A binder at this site on ferrous iron transport protein A from Dubosiella newyorkensis faced a problem of mixed chemistry. Nonpolar side chains lay among hydroxyl, amide and charged groups, so covering one kind of surface meant also accommodating the other.

The target sequence was: MPLSFCKVDVVYPIEKITGKDSMRTHLRNLGIVEGESIVIKNAIQKNLIVEIKGIRIALDATLAQRIMVGKEIQ

The starting binder was a nanobody, numbered here sequentially along its chain rather than by an antibody scheme: QLQLVESGGGLVQAGGSLRLSCTASGSTDEMGWFRQGPGKEREFVAYINVFDGSTYYADSVKGRFTISRDNAKNTLYLQMNSLKSEDTAVYYCAAQETGRLVNPVWGKGTRVTVSS

Folding the sequences together gives this model.
Amino acid sequence: MPLSFCKVDVVYPIEKITGKDSMRTHLRNLGIVEGESIVIKNAIQKNLIVEIKGIRIALDATLAQRIMVGKEIQ
Amino acid sequence: QLQLVESGGGLVQAGGSLRLSCTASGSTDEMGWFRQGPGKEREFVAYINVFDGSTYYADSVKGRFTISRDNAKNTLYLQMNSLKSEDTAVYYCAAQETGRLVNPVWGKGTRVTVSS
């Protein structure tokens, strides 16, 4: 499911990074890749604050829309 | 306020097809379909990005369901083929309003019943 439809403070596995543009490559360079765990911490206006491997990253709407997650991890 | 109105639900025999529609009253960035079967939690079905047309499907519907959108009509579609009794659910349209990243808007749902 799309990341933006996920619950805050819940851990999800990344299943797919969508799209065919440089933004997909940029996400991979940030460590946002398939198989990694992601948590939404906050949303401020048009920015989504996520945590990956204990590091917080701000994603704008364009980047956040590329991230598809699986079932939540308990 | 963004509003979503679903239509196209009904009773259909297993192996049959059905097309759902969802019309949005305002601008959206992301749209999708979710469903809730009897005694189950709401689950993801399909997603489409409004700008680049990229799609994503739940494994349970991949190859049988097709999500699409008519941008001019601001209308989301779900073509459901090869329907199974397990597809019986209330189907919800969901959308992110343009510029939002959390708290999607949900429709009231449309009921689909697949009889054997």
């Amino acid at each position: 499911m799309p990341l933006s439809f996920c619950k805050v403070d819940v851990v999800y596995p990344i299943e797919k990074i969508t799209g065919k543009d440089s933004m997909r490559t940029h996400l991979r360079n940030l460590g946002i890749v398939e198989g990694e765990s992601i948590v939404i911490k906050n949303a401020i206006q048009k920015n989504l604050i996520v945590e990956i491997k204990g590091i917080r990253i701000a994603l704008d709407a364009t980047l956040a829309q590329r991230i598809m997650v699986g079932k939540e991890i308990q | 306020q963004l509003q979503l109105v679903e239509s196209g639900g009904g009773l259909v025999q297993a192996g049959g097809s059905l097309r759902l529609s969802c019309t949005a009253s305002g601008s959206t960035d992301e749209m999708g379909w979710f469903r809730q079967g009897p005694g189950k939690e709401r689950e993801f079905v399909a997603y489409i990005n409004v700008f680049d047309g990229s799609t994503y499907y739940a494994d349970s519907v991949k190859g049988r369901f097709t999500i699409s959108r008519d941008n001019a009509k601001n209308t989301l579609y779900l073509q459901m083929n090869s329907l199974k009794s397990e597809d019986t659910a209330v189907y919800y349209c969901a959308a992110q309003e343009t510029g939002r990243l959390v708290n999607p808007v949900w429709g009231k749902g449309t009921r689909v019943t697949v009889s054997s």

All structures and effects were computed by comparing predicted complexes, and none was measured.

In the starting model, binder residues Phe34, Ala94, Gln96 and Pro104 surrounded the target's helical Phe5, while binder Glu30 and Gln96 hydrogen-bonded to target Ser4. Binder Leu101 lay against target Lys46, Asn47, Leu48 and Ala61, and binder Asp52 formed a salt bridge with target Arg66. Each mutant was made from the best design so far.

Under p.Glu30Asn, the predicted affinity of the binder moved downward. Glu30 had hydrogen-bonded to target Ser4 and rested against target Gln65, whereas the shorter, neutral asparagine only grazed them. Binder Gln96 also lost its bond to the Ser4 backbone, although binder Phe51 gained contact with target Ala61. Lost reach, lost charge or both could have been responsible.

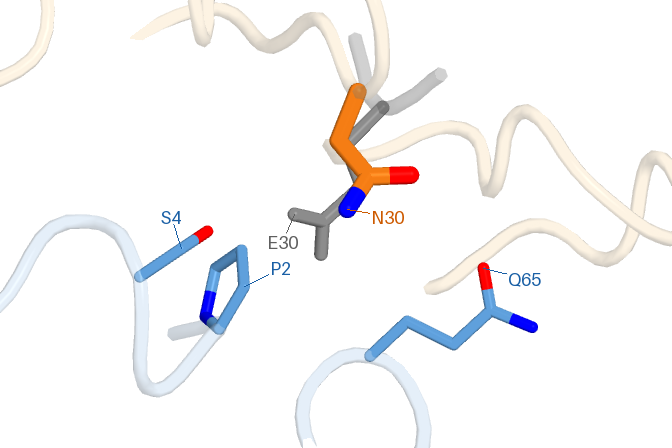
The p.Glu30Asn site, with the old side chain in gray, the new one in orange, and target Pro2, Ser4 and Gln65 in blue. Each close-up shows one of several predicted models, with close polar atoms joined by dashes; the text counts only contacts that most of the models share.

Against the best design so far, the p.Tyr47Arg mutant tied on predicted affinity. Tyrosine had covered target Pro2 and Met68; arginine kept Pro2 and hydrogen-bonded to the backbone of target Gln65. Binder Glu30 left Gln65 and binder Asp52 lost its salt bridge, so gains and losses may have cancelled. Tyrosine was retained.

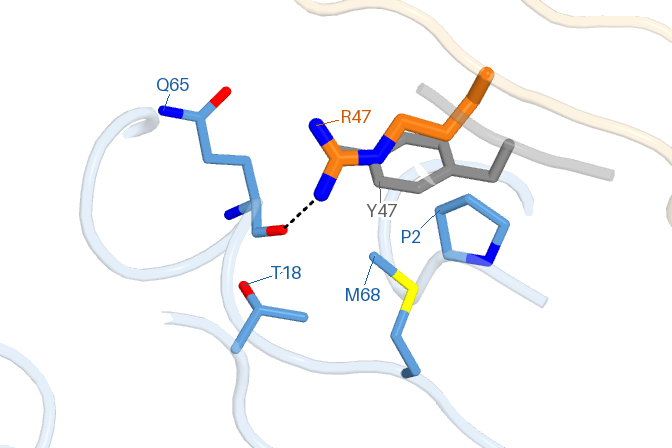
The p.Tyr47Arg site with target Pro2, Thr18, Gln65 and Met68.

The mutation p.Val102Ile was made, and the predicted outcome for binding was an improvement. Valine had reached only target Ala43. Isoleucine, larger by one carbon, also met target Val8, Ile40 and Asn42, probably covering this largely nonpolar patch more fully. The mutation was carried forward.

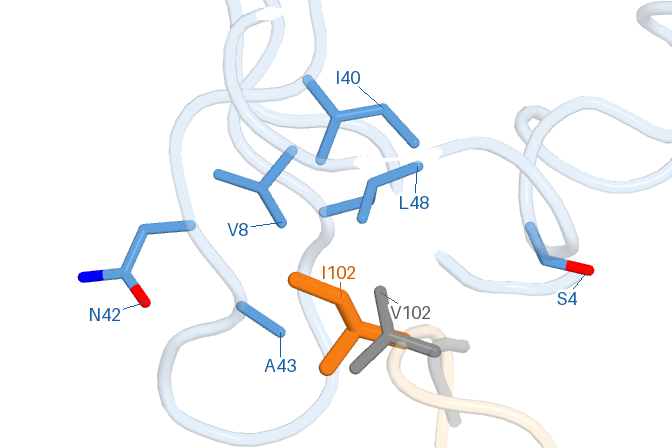
The p.Val102Ile site with target residues including Val8, Ile40, Asn42 and Ala43.

With p.Leu101Lys, computed affinity fell. Leucine had fitted against target Lys46, Asn47, Leu48 and Ala61, but lysine made only glancing contacts, and binder Glu30 lost touch with target Gln65. A flexible, positive side chain presumably made a poor substitute for branched hydrocarbon, particularly near a lysine of the target.

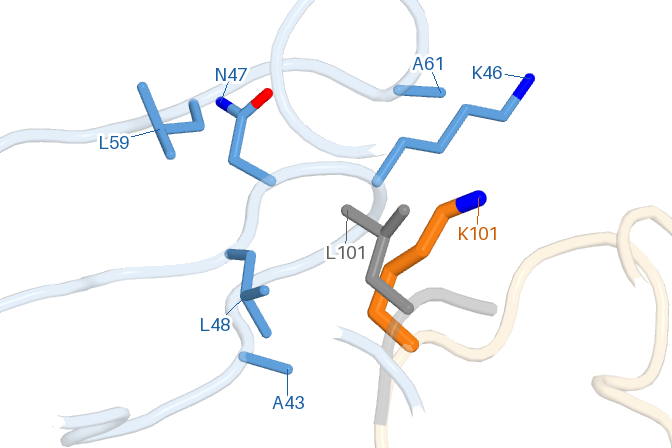
The p.Leu101Lys site with target residues including Lys46, Asn47, Leu48 and Ala61.

The p.Glu30Gln mutant lost to the best design so far on predicted affinity. Glutamine preserved the hydrogen bond to target Ser4 and the contact that glutamate now made with target Phe5, but not the one with target Gln65. Because the two side chains are nearly equal in size, the result pointed to the carboxylate itself.

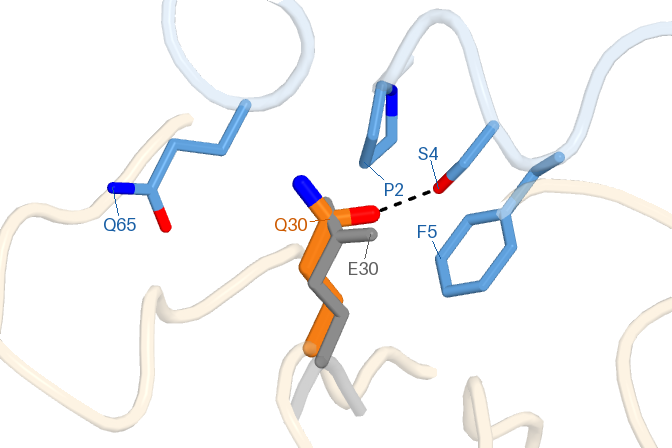
The p.Glu30Gln site with target Pro2, Ser4, Phe5 and Gln65.

The binder next received p.Ala95Tyr, and modelled binding declined. Alanine and tyrosine alike merely brushed target Phe5, so the ring added no useful interface, while binder Leu101 lost contact with target Lys46. The added bulk may have disturbed the binder loop that carried Leu101.

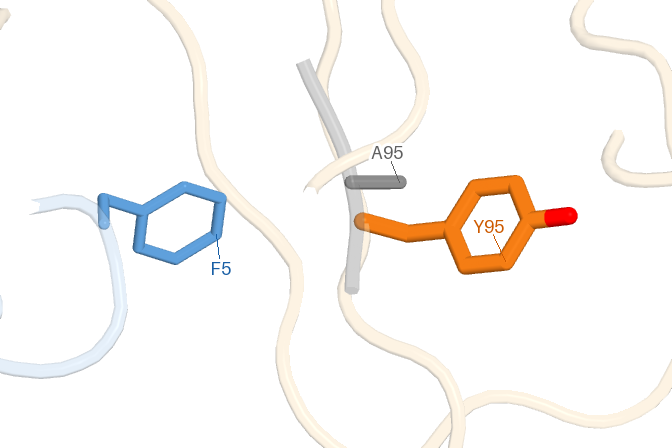
The p.Ala95Tyr site with target Phe5.

Under p.Tyr47Phe, expected affinity dropped. The ring still lay on target Pro2 and Met68, and the only contact lost was elsewhere, between binder Glu30 and target Gln65. The contacts did not explain why removing the hydroxyl mattered.

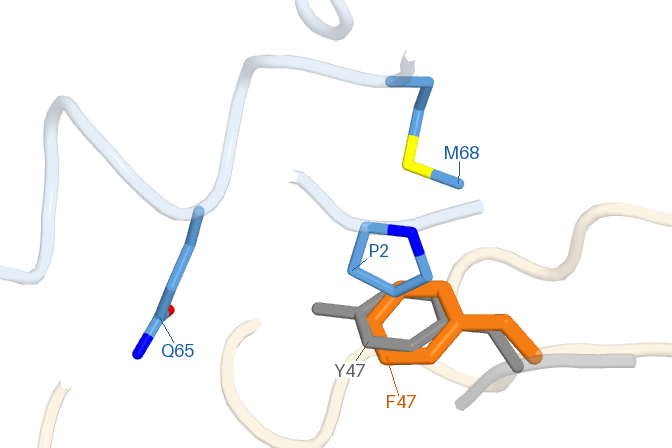
The p.Tyr47Phe site with target Pro2, Gln65 and Met68.

Compared with the best design so far, p.Asn49Gln came out about level in predicted affinity. Both amides hydrogen-bonded to target Gln65, and the longer one also leaned against it. The bond evidently tolerated either length, and asparagine stayed.

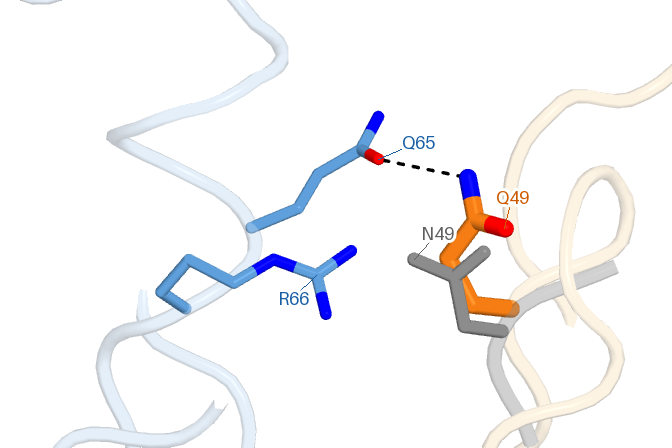
The p.Asn49Gln site with target Gln65 and Arg66.

When p.Gln96Ile was introduced, predicted binding improved. Isoleucine gave up glutamine's hydrogen bond to the backbone of target Ser4 but remained against Ser4 and Phe5. Meanwhile the backbone of binder Leu101 formed its own bond to Ser4, and binder Ile102 gained contact with target Ser4 and Leu48. A nonpolar neighbor probably suited the phenyl ring and let the loop settle closer. The mutation was kept alongside p.Val102Ile.

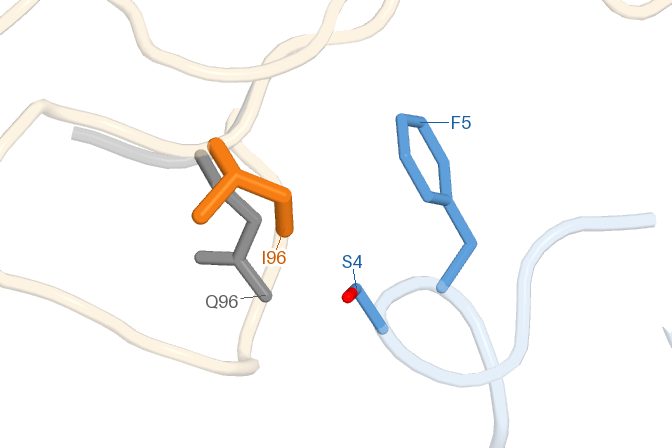
The p.Gln96Ile site with target Ser4 and Phe5.

With p.Glu30Arg, computed affinity moved sharply downward. Glutamate's hydrogen bond to target Ser4 and its packing against target Phe5 and Gln65 gave way to marginal contacts. The salt bridge from binder Asp52 to target Arg66 also disappeared. Reversing the charge and lengthening the chain apparently upset this whole polar region.

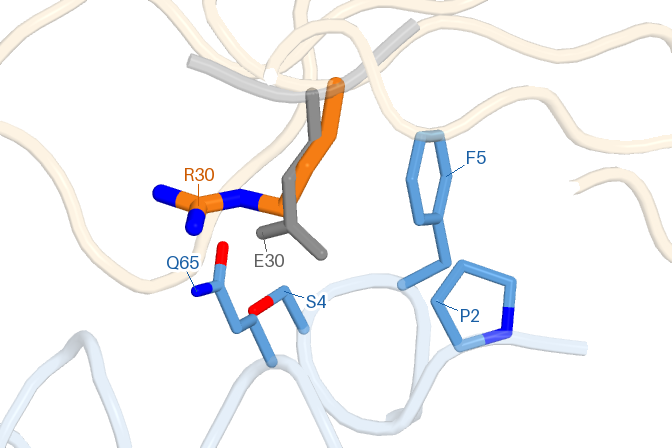
The p.Glu30Arg site with target Pro2, Ser4, Phe5 and Gln65.

Against the best design so far, the p.Phe51Ala mutant won on predicted affinity. Neither residue held a persistent contact with the target, and the only other difference was that binder Glu30 no longer rested on target Phe5. The contacts left the gain unexplained. Ala51 joined Ile96 and Ile102 in the binder.

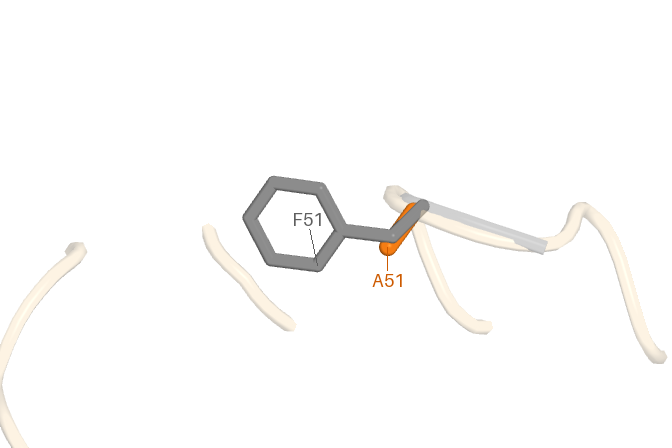
The p.Phe51Ala site, with no target residue near enough to be drawn.

The mutation p.Ile96Glu brought a decline in modelled binding. Glutamate still touched target Ser4 and Phe5, but binder Leu101 lost its backbone bond to Ser4. Binder Tyr47, which by now reached Phe5, drew away from it as binder Glu30 returned. Stripping water from a carboxylate beside a phenyl ring was a likely cost.

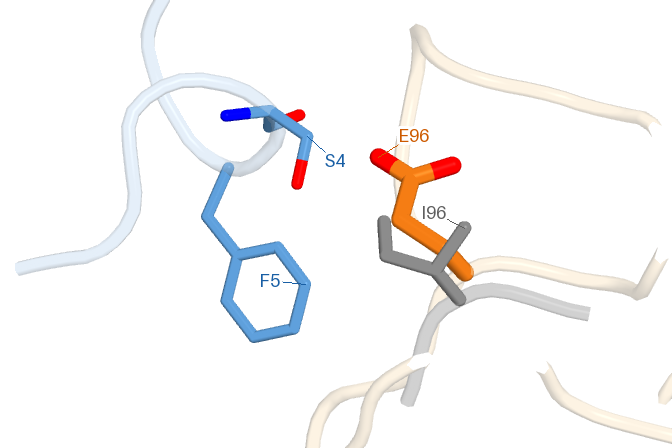
The p.Ile96Glu site with target Ser4 and Phe5.

Under p.Glu30Arg, now made in the binder carrying Ala51, predicted affinity again fell steeply. Arginine retained neither the bond to target Ser4 nor firm contact with target Gln65. Binder Asp52 lost its salt bridge, binder Tyr56 left target Lys16, and binder Glu41 approached the like charge of target Glu72, suggesting a disturbance well beyond the mutated position.

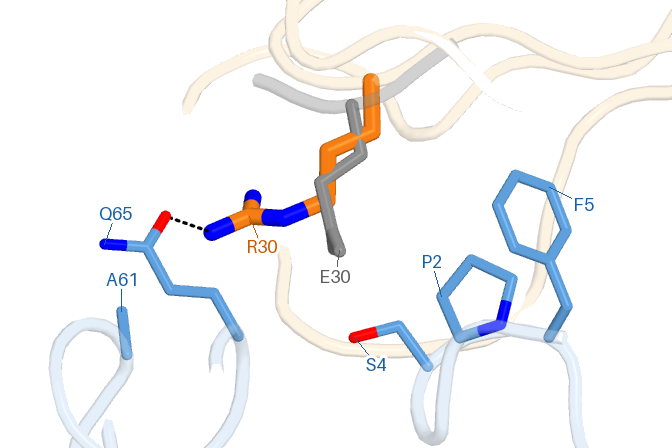
The p.Glu30Arg site with target Pro2, Ser4, Phe5, Ala61 and Gln65.

Made in the same background, p.Glu30Gln lost on computed affinity to the best design so far. This time glutamine kept both the bond to target Ser4 and the contact with target Gln65, yet binder Asp52 parted from target Arg66. Reproducing glutamate's local contacts was not enough, which strengthened the case for its negative charge.

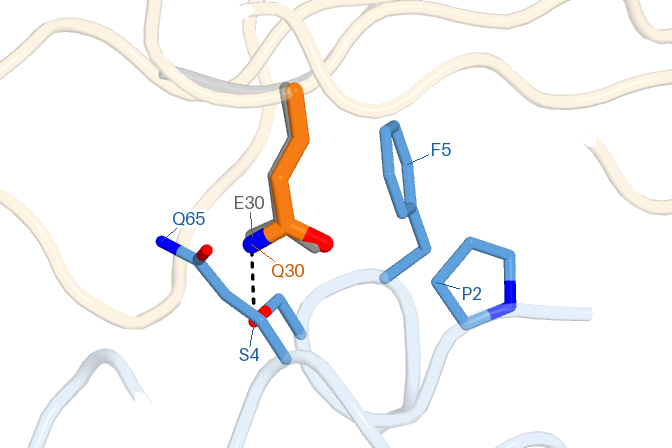
The p.Glu30Gln site with target Pro2, Ser4, Phe5 and Gln65.

The binder was given p.Ile96Asn, and the predicted result was weaker binding. Asparagine hydrogen-bonded to both the backbone and side chain of target Ser4 and still touched target Phe5. As with glutamate here, binder Leu101 lost its bond to Ser4, and binder Glu30 replaced binder Tyr47 against Phe5. The new bonds probably failed to repay the cost of burying an amide.

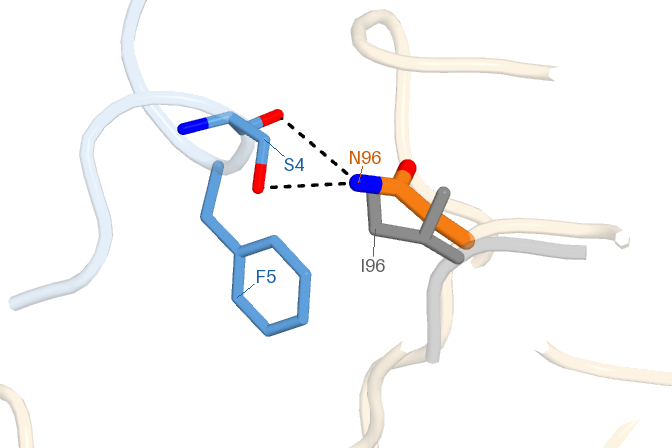
The p.Ile96Asn site with target Ser4 and Phe5.

With p.Tyr47Val, expected affinity hardly moved. Valine kept target Pro2 and Met68 but not target Phe5, which binder Glu30 picked up. Binder Leu101 lost its backbone bond to target Ser4, so neither that bond nor the aromatic ring appeared indispensable. The mutation was not adopted.

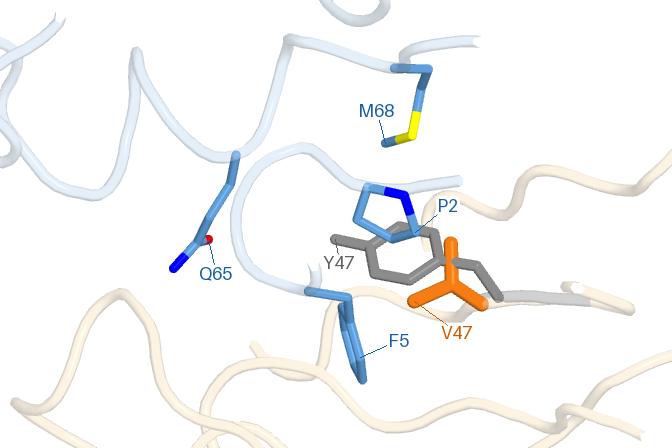
The p.Tyr47Val site with target Pro2, Phe5, Gln65 and Met68.

The p.Tyr47Asp mutant trailed the best design so far in predicted affinity. Aspartate touched target Pro2 but abandoned target Phe5 and Met68. Binder Glu30 gained Phe5 while losing its hold on target Ser4 and Gln65. A short acid was plausibly ill matched to this nonpolar surface, and may also have repelled Glu30.

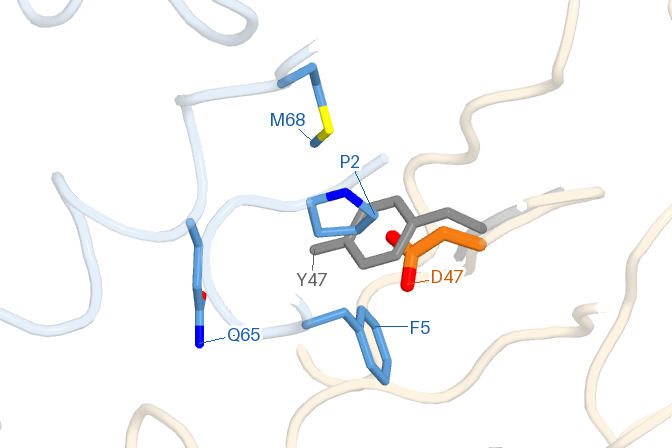
The p.Tyr47Asp site with target Pro2, Phe5, Gln65 and Met68.

After p.Leu101Tyr was introduced, computed binding weakened. Tyrosine kept leucine's contacts with target Ala43, Lys46 and Ala61, but lost target Asn47 and Leu48 and the backbone bond to target Ser4. The long, flat side chain seemed unable to sit where leucine had.

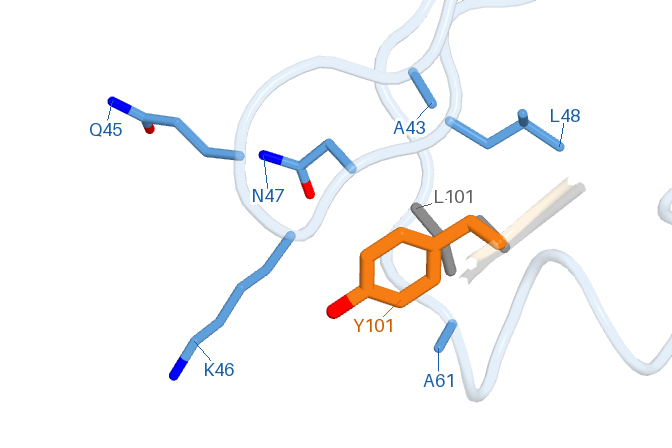
The p.Leu101Tyr site with target residues including Ala43, Lys46, Asn47, Leu48 and Ala61.

Under p.Leu101Phe, predicted affinity went down. Phenylalanine preserved all of leucine's packing partners and added target Asp60, but the backbone bond to target Ser4 was lost. As with tyrosine, binder Glu30 gained contact with target Phe5. Taken with the lysine and tyrosine mutants, this suggested that shape mattered here as well as nonpolar character.

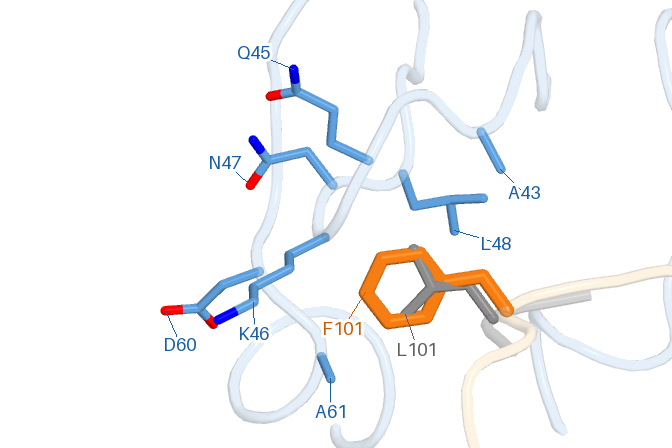
The p.Leu101Phe site with target residues including Lys46, Asn47, Leu48, Asp60 and Ala61.

The best design overall combined p.Phe51Ala, p.Gln96Ile and p.Val102Ile. It was predicted to bind far better than the starting nanobody, and its interface was modelled with confidence.

Its sequence was: QLQLVESGGGLVQAGGSLRLSCTASGSTDEMGWFRQGPGKEREFVAYINVADGSTYYADSVKGRFTISRDNAKNTLYLQMNSLKSEDTAVYYCAAIETGRLINPVWGKGTRVTVSS

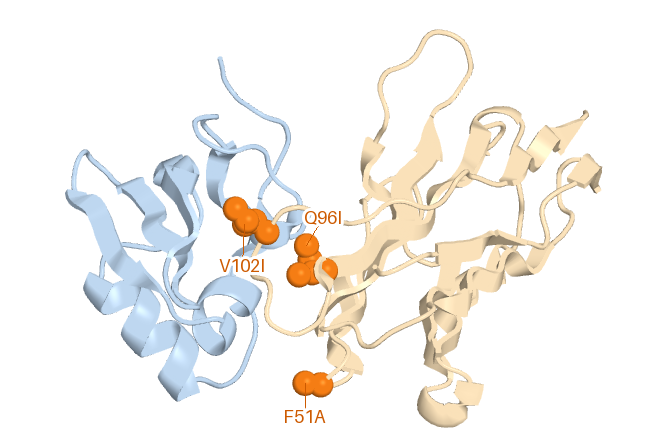
The whole final complex, with the target in pale blue, the binder in pale orange, and the side chains from p.Phe51Ala, p.Gln96Ile and p.Val102Ile as orange spheres.

For this target, the predictions favored branched aliphatic side chains in the binder's long loop: isoleucine at 96 against target Ser4 and Phe5, leucine at 101 against target Ala43, Lys46, Asn47, Leu48 and Ala61, and isoleucine at 102 against target Ile40 and Ala43. They also favored glutamate at binder position 30, hydrogen-bonded to target Ser4, and, for no evident reason of contact, alanine over phenylalanine at 51.

Binder position 49 accepted either amide opposite target Gln65. Position 47 accepted tyrosine, arginine or valine but fared worse with phenylalanine or aspartate, a pattern that followed no single property. Binder Phe34, Phe44, Ala94 and Pro104 covered the target's N-terminal segment, Asp52 paired with target Arg66, and Tyr56 bonded to target Glu15, although none of these was tested by mutation.

The changes to avoid, as predicted, were neutralizing or, above all, reversing the charge at binder position 30, placing polar side chains at 96, putting lysine or an aromatic ring at 101, and adding a bulky ring at 95.